Side-chain swaps in a minibinder against a HigA-family antidote protein

The target is a bacterial addiction module antidote protein of the HigA family, or one domain of it: MSKQPKNPFHPGEMLLEEFLEPKGMTQAEFARQLGWTKARLNELIRGKRGITAESALDLADALGTSPKLWMNLQATYDLDRAISARNVA

The starting design is a 91-residue minibinder: MSERTRRAIEILRRVAREEGGDADDLVAKARRELPGISLDELAERPRSFGGPRMHDDLLSTIAGPSLEVDRLAAVRAFLRKAARFLEEEAA

Co-folded model of the target and the binder:
């Protein structure tokens, strides 16, 4: 049972916990800032949608990060999930 | 769950929320406050197997100079992931 990716760190978790929550910014407010639908942002935050290069650029512009932060988080998450799936006992 | 583990989880989560320092300051604070649990030992677990190893690995995958905001976010995420890892191991 313990071989699901128990602590994969999805980029949406980074966005919510490190950027939105500390500033008291709602998902609806941030989606409007990005020009995204609330559903698109919520899917990303819930880990149901991955980060594309275009999303990474949008997030970087809005948050003052590098776009590579978001791309690297996505790549690491995908790899962790793939490795975990191969190690299922 | 041991009282030491419960306190470590609380410290990791609190330090992850702190403001007013750079990424190195947060790491140093976590090392200083953790009771009998090695932050270095937690950091050794490979991220590819669901462990909390993230600080140096994540920053090393960012090409070129890292922004301080990137480094802070990575360290905070690492501290939170270490806390979750300890919770899951204790369960």
């Amino acid at each position: 049972m313990s071989k699901q990716p128990k602590n994969p760190f999805h980029p949406g978790e980074m966005l919510l916990e490190e950027f939105l929550e500390p500033k008291g910014m709602t998902q609806a407010e941030f989606a409007r800032q990005l020009g995204w639908t609330k559903a698109r942002l919520n899917e990303l935050i819930r880990g149901k949608r991955g980060i594309t290069a275009e999303s990474a650029l949008d997030l970087a512009d809005a948050l003052g990060t590098s776009p590579k932060l978001w791309m690297n988080l996505q790549a690491t998450y995908d790899l962790d999930r793939a490795i975990s799936a191969r190690n299922v006992a | 769950m041991s009282e030491r583990t419960r306190r470590a989880i609380e410290i990791l989560r609190r330090v992850a929320r702190e403001e007013g320092g750079d990424a190195d300051d947060l790491v140093a604070k976590a090392r200083r406050e953790l009771p009998g649990i090695s932050l270095d030992e937690l950091a050794e677990r490979p991220r590819s197997f669901g462990g909390p190893r993230m600080h140096d690995d994540l920053l090393s995958t960012i090409a070129g100079p890292s922004l301080e905001v990137d480094r802070l976010a990575a360290v905070r995420a690492f501290l939170r992931k270490a806390a979750r890892f300890l919770e899951e191991e204790a369960a």

The site combines a nonpolar surface (target Phe9, Met14, Phe19, Leu69 and Leu73), acidic residues (target Glu13, Glu17, Glu18 and Asp80) and a loop carrying target Thr65 and Ser66. The binder initially meets it mainly through helix 5. All structures and binding effects described here are computed, not measured. Each round is compared with the reference, the best design so far, beginning with the starting design. Swaps always denote binder positions.

Round 1 tests A73S/A74M/R76L in helix 5. Binder Ala73 rests against target Met14 and Phe19, Ala74 grazes target Met14, and Arg76 lies against target Glu18. Predicted affinity decreases. No reliable pose emerges, so contacts cannot explain the loss, though a serine hydroxyl may suit the nonpolar patch poorly.

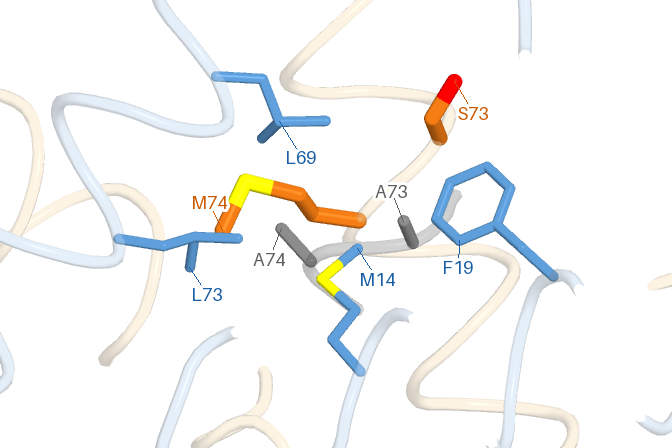
A73S/A74M near target Met14, Phe19, Leu69 and Leu73, with old side chains gray, new ones orange and target residues blue. In every panel, a dashed line is a polar contact in that particular model; the text counts only contacts that most of the models share.

Round 2 makes L67S/D70N. Binder Leu67, in a loop, touches target Thr65 and Ser66. Binder Asp70, in helix 5, hydrogen-bonds to the backbone and side chain of target Ser66 and touches target Leu69. The pair is computed to be strongly unfavorable. The binding mode becomes uncertain; neutral asparagine may accept those hydrogen bonds less well than a carboxylate, and losing the leucine could also matter.

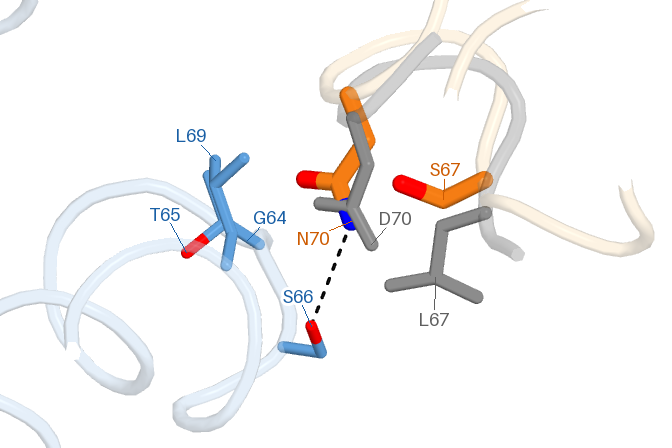
L67S/D70N beside target Gly64, Thr65, Ser66 and Leu69.

Round 3 places T61I/A63N in helix 4. The backbone of binder Thr61 hydrogen-bonds to target Asn72, while binder Ala63 has no persistent partner. Predicted affinity is essentially unchanged, and the reference stays. In a shifted pose, Ile61 meets target Leu69 and Leu73, and binder Arg53 and Asp57 reach target Asp80 and Phe9, respectively. Contacts lost at target Phe19 and Glu17 may offset these gains.

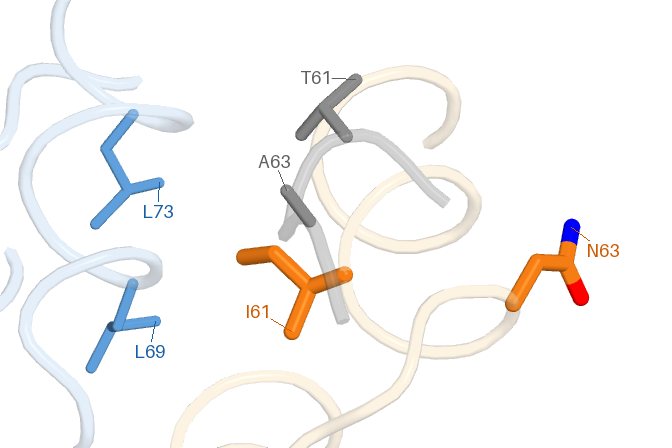
T61I/A63N with target Leu69 and Leu73, the old binder overlaid on the new pose.

Round 4 introduces D57H/K81R. Binder Asp57, in helix 4, makes no steady contact, and Lys81, in helix 5, leans on target Phe9. The swaps are expected to enhance affinity, and this variant becomes the reference. His57 lies against target Phe9, Leu73 and Thr76. Arg81 still touches target Phe9, adding a hydrogen bond to the target Asn7 backbone and a salt bridge to target Glu13. The pose shifts, pairing binder Arg53 with target Asp80. A ring plausibly suits this largely nonpolar surface better than a carboxylate, and arginine offers more hydrogen-bond donors than lysine, but their contributions are not separated.

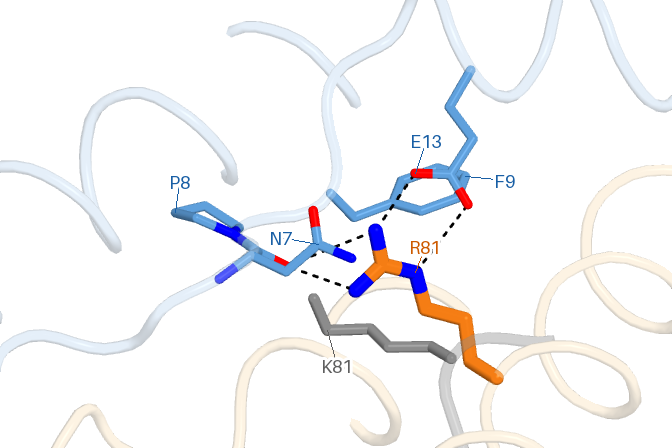
K81R beside target Asn7, Pro8, Phe9 and Glu13.

Round 5 applies D70E/R81P/R84A. Binder Asp70 holds target Ser66, Arg81 engages target Asn7 and Phe9, and both arginines form salt bridges with target Glu13. Predicted affinity decreases sharply. The binder cannot be placed with confidence. Proline probably disturbs helix 5, and both positive charges facing target Glu13 are gone.

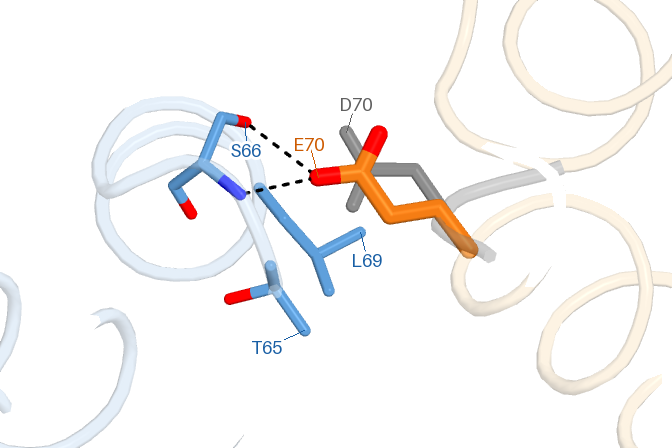
D70E with target Thr65, Ser66 and Leu69.

In round 6, R53K/D70L changes the helix 4 arginine paired with target Asp80 and the aspartate bonded to target Serine 66. The combination is expected to reduce affinity greatly. No dependable pose is found. Lysine keeps the positive charge, whereas a leucine side chain cannot hydrogen-bond, making position 70 the likelier cause.

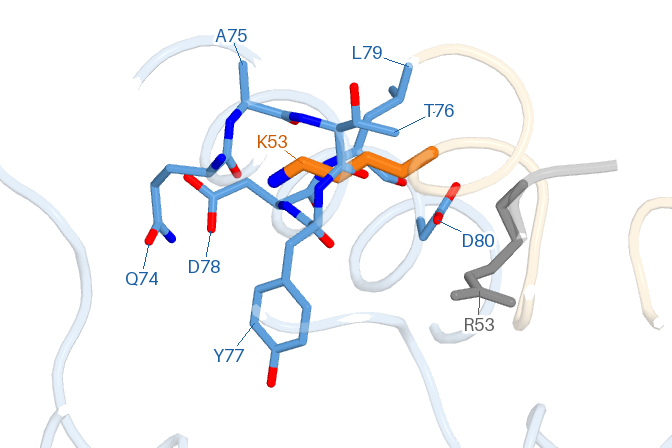
R53K near target Gln74 through Asp80, the variant overlaid on the earlier pose.

Round 7 examines H57I/D70L. Binder His57 touches target Phe9, Leu73 and Thr76, and Asp70 contacts target Ser66 and Leu69. The result is computed to be highly unfavorable. The pose is unresolved, but a second large loss involving D70L suggests that a nonpolar side chain cannot stand in for the aspartate.

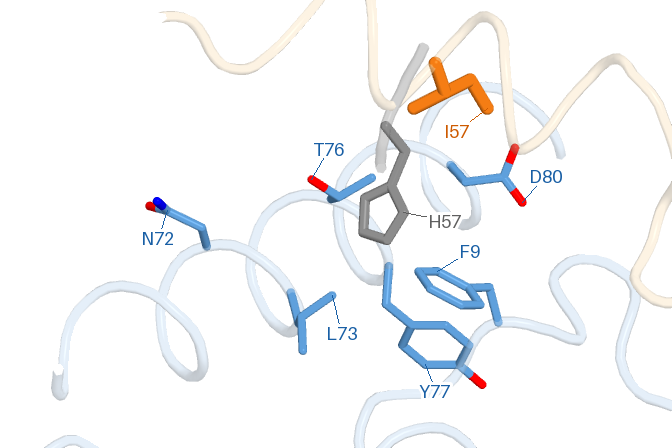
H57I among target Phe9, Asn72, Leu73, Thr76, Tyr77 and Asp80.

Round 8 combines R53H/L67P/R76K. Binder Arg53 pairs with target Asp80, Leu67 touches target Thr65 and Ser66, and Arg76 rests on target Glu18. Predicted affinity increases, and all three swaps enter the reference. His53 lies against target Leu79 and hydrogen-bonds to target Asp80 through both backbone and side chain. Pro67 and Lys76 only brush the target. As the pose shifts, binder Met54 gains target Leu73, Thr76 and Tyr77, while binder His57 leaves target Phe9 and Thr76. Better seating of helix 4 may underlie the gain, and proline may stiffen the loop.

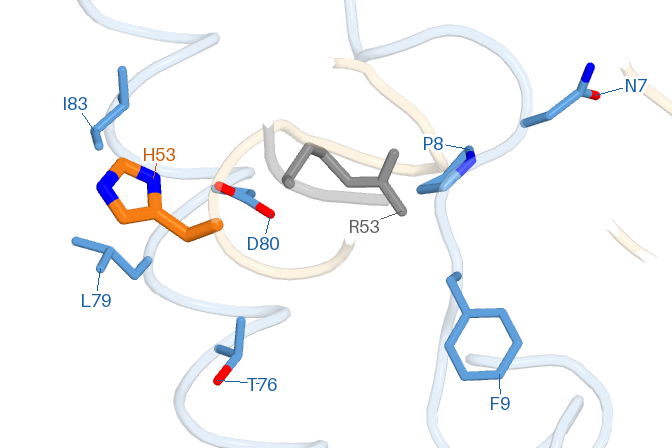
R53H with target residues including Thr76, Leu79, Asp80 and Ile83.

Round 9 tests R17Y/A73V. Binder Arg17, in helix 1, forms a salt bridge with target Glu17, and Ala73 faces target Met14 and Phe19. A large decrease in predicted affinity follows. Tyr17 only skims the target, and although Val73 adds target Leu69, binder Met54 loses target Phe9 and binder Arg81 loses target Asn7. The missing salt bridge may be costly, and the branched valine may displace helix 5.

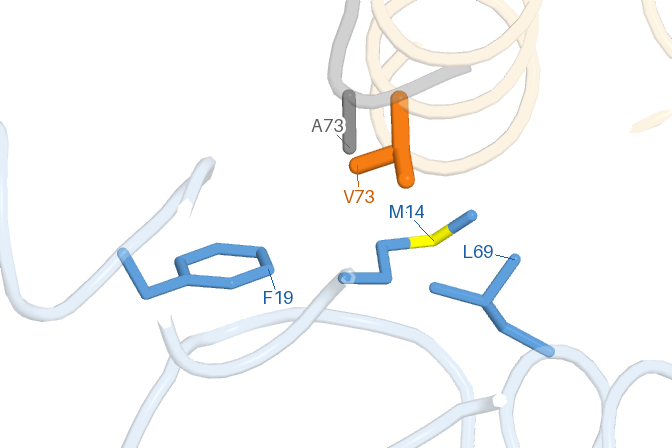
A73V against target Met14, Phe19 and Leu69.

Round 10 makes H53Q/A73L, replacing the histidine bonded to target Asp80 and the alanine on target Met14 and Phe19. These swaps are computed to be unfavorable. Gln53 reaches target Ile83 and keeps its backbone bond to target Asp80 but lacks the side-chain bond, while Leu73 adds target Glu18. The extra packing apparently fails to repay the lost bond or possible crowding at position 73.

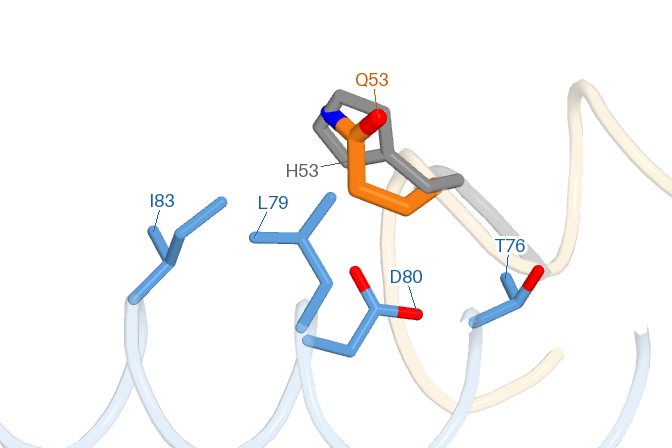
H53Q beside target Thr76, Leu79, Asp80 and Ile83.

Round 11 introduces A16I/M54E. Binder Ala16, in helix 1, grazes target Glu18. Binder Met54, in helix 4, sits among target Phe9, Leu73, Thr76 and Tyr77, its backbone bonded to target Asp80. The change is expected to reduce affinity. The binder adopts a different pose, with Ile16 still peripheral and Glu54 lacking any stable contact. A carboxylate is probably unwelcome among nonpolar residues and next to an acid.

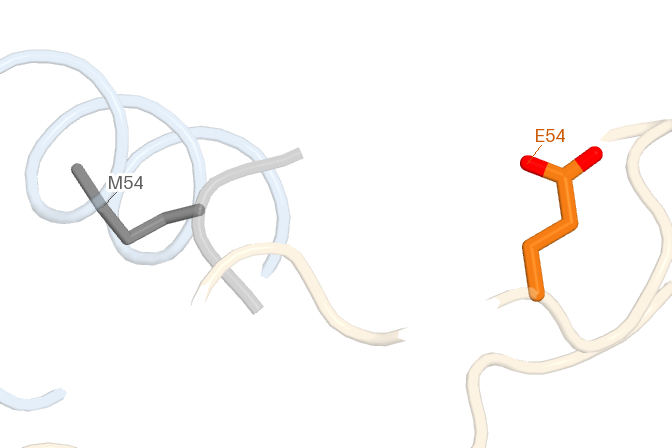
M54E, the old binder overlaid on the new pose, with no target residue near enough to draw.

Round 12 applies D22T/S38T/P52S. Binder loop residues Asp22 and Ser38 have no lasting target contact, and Pro52, in helix 4, lightly touches target Asp80. Predicted affinity decreases. Contacts at these positions are unchanged, and binder Arg81 merely loses its packing against target Asn7, so the interface offers little explanation.

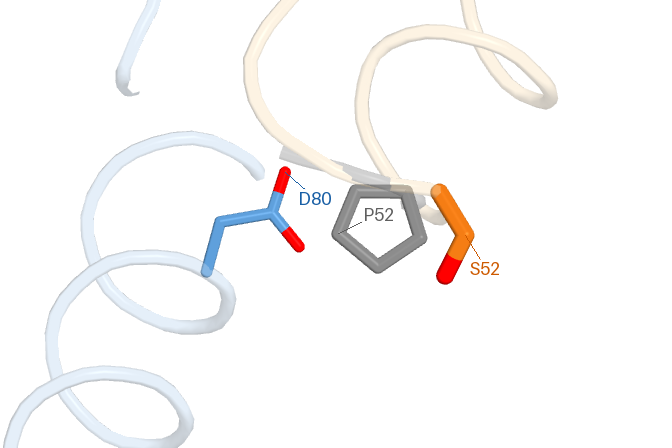
P52S near target Asp80.

In round 13, K76Y/R81F replaces a lysine that brushes target Glu18 and the arginine engaging target Asn7, Phe9 and Glu13. The pair is computed to be strongly unfavorable. Tyr76 rests on target Glu18 and Phe81 on target Phe9, but the arginine's hydrogen bond and salt bridge vanish, as does a bond from binder Glu88 to target Asn7. Aromatic packing seems a poor substitute for this polar network.

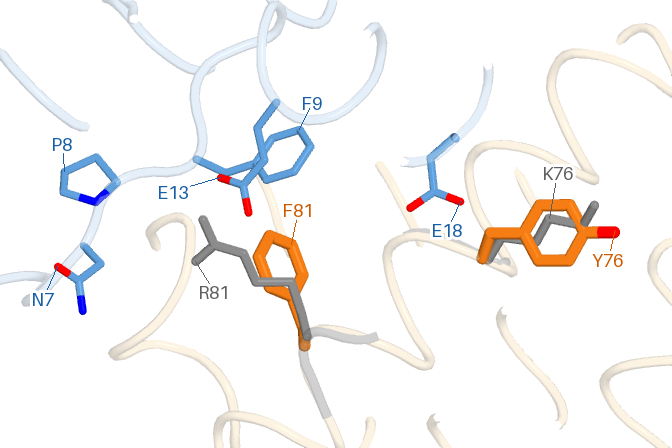
K76Y/R81F with target Asn7, Pro8, Phe9, Glu13 and Glu18.

Round 14 examines P67N/D70E/A74G. Binder Pro67 and Ala74 graze target Ser66 and Met14, respectively, and Asp70 hydrogen-bonds to target Ser66. The set is expected to reduce affinity. Glu70 preserves those bonds and Asn67 skims the target loop, but Gly74 loses contact and binder Val69 leaves target Thr65. Added flexibility from gaining glycine and losing proline may contribute, as may the longer acid.

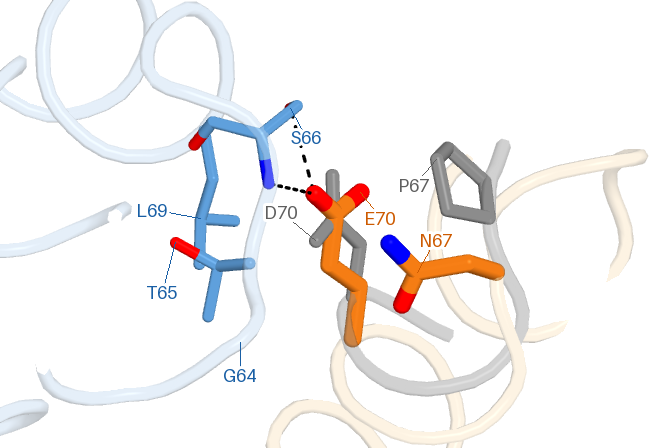
P67N/D70E beside target Gly64, Thr65, Ser66 and Leu69.

Round 15 tests M54L/H57V. Binder Met54 contacts target Phe9, Leu73, Thr76 and Tyr77, and His57 now touches target Asn72. Predicted affinity decreases steeply. In a shifted pose, Val57 meets target Leu73 and Thr76, but Leu54 makes only glancing contact, and binder His53 loses its packing and its backbone bond to target Asp80. The branched side chains may keep helix 4 from settling.

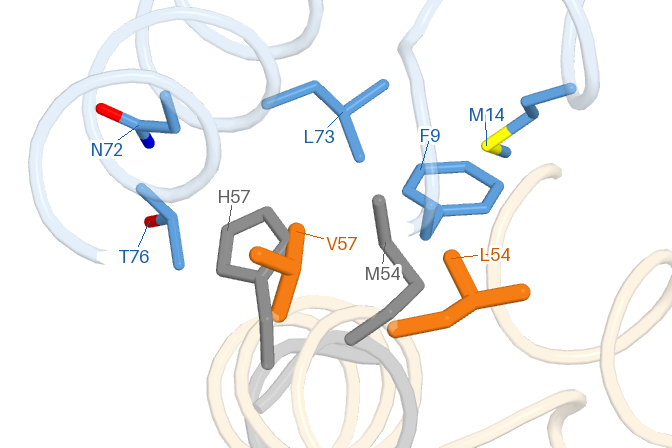
M54L/H57V with target Phe9, Met14, Asn72, Leu73 and Thr76, the old binder overlaid on the new pose.

Round 16 makes M54S/A63N, changing the methionine among target Phe9, Leu73, Thr76 and Tyr77 and an alanine without steady contact. The pair is computed to be favorable and joins the reference. Ser54 keeps the backbone bond to target Asp80 and adds side-chain hydrogen bonds to that residue and the target Phe9 backbone. Binder His53, His57 and Val69 gain target Thr76, Leu73 and Gly64, respectively. Asn63 stays unengaged, so a small hydroxyl bridging two partners is the likelier cause, though no variant isolates it.

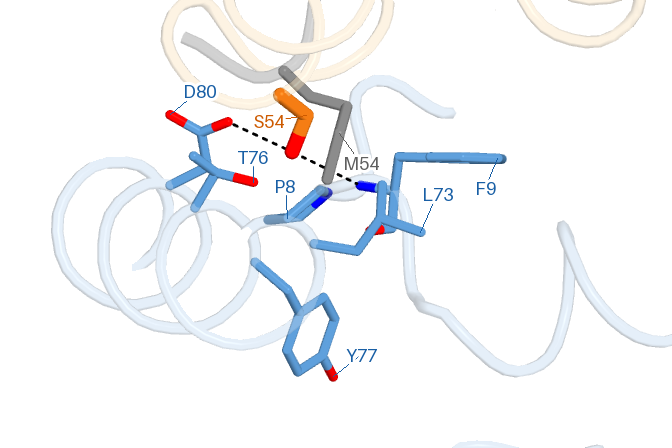
M54S among target Pro8, Phe9, Leu73, Thr76, Tyr77 and Asp80.

The best design, with far higher predicted affinity than the start, carries R53H/M54S/D57H/A63N/L67P/R76K/K81R: MSERTRRAIEILRRVAREEGGDADDLVAKARRELPGISLDELAERPRSFGGPHSHDHLLSTINGPSPEVDRLAAVKAFLRRAARFLEEEAA

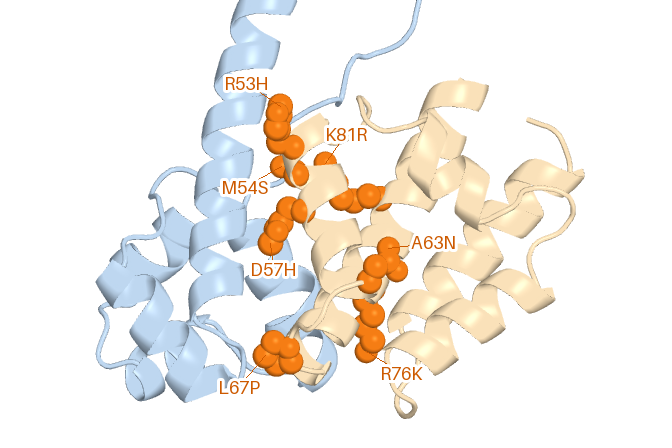
The final complex, with the target pale blue, the binder pale orange and side chains differing from the start as orange spheres.

The predictions favor an interface carried by binder helices 4 and 5. In helix 4, they favor histidine at 53 and serine at 54 to hydrogen-bond with target Asp80, and histidine at 57 against target Asn72, Leu73 and Thr76. In helix 5, they favor aspartate at 70 for target Ser66; compact nonpolar Val69, Ala73 and Ala77 over target Phe9, Met14 and Phe19; Arg80 for target Glu17 and Glu18; and Arg81 for target Phe9 and the Asn7 backbone. They disfavor designs that replace Asp70, enlarge Ala73, put glutamate or leucine at 54, or put proline or phenylalanine at 81. Because every round combines swaps, these preferences for single positions remain inferences.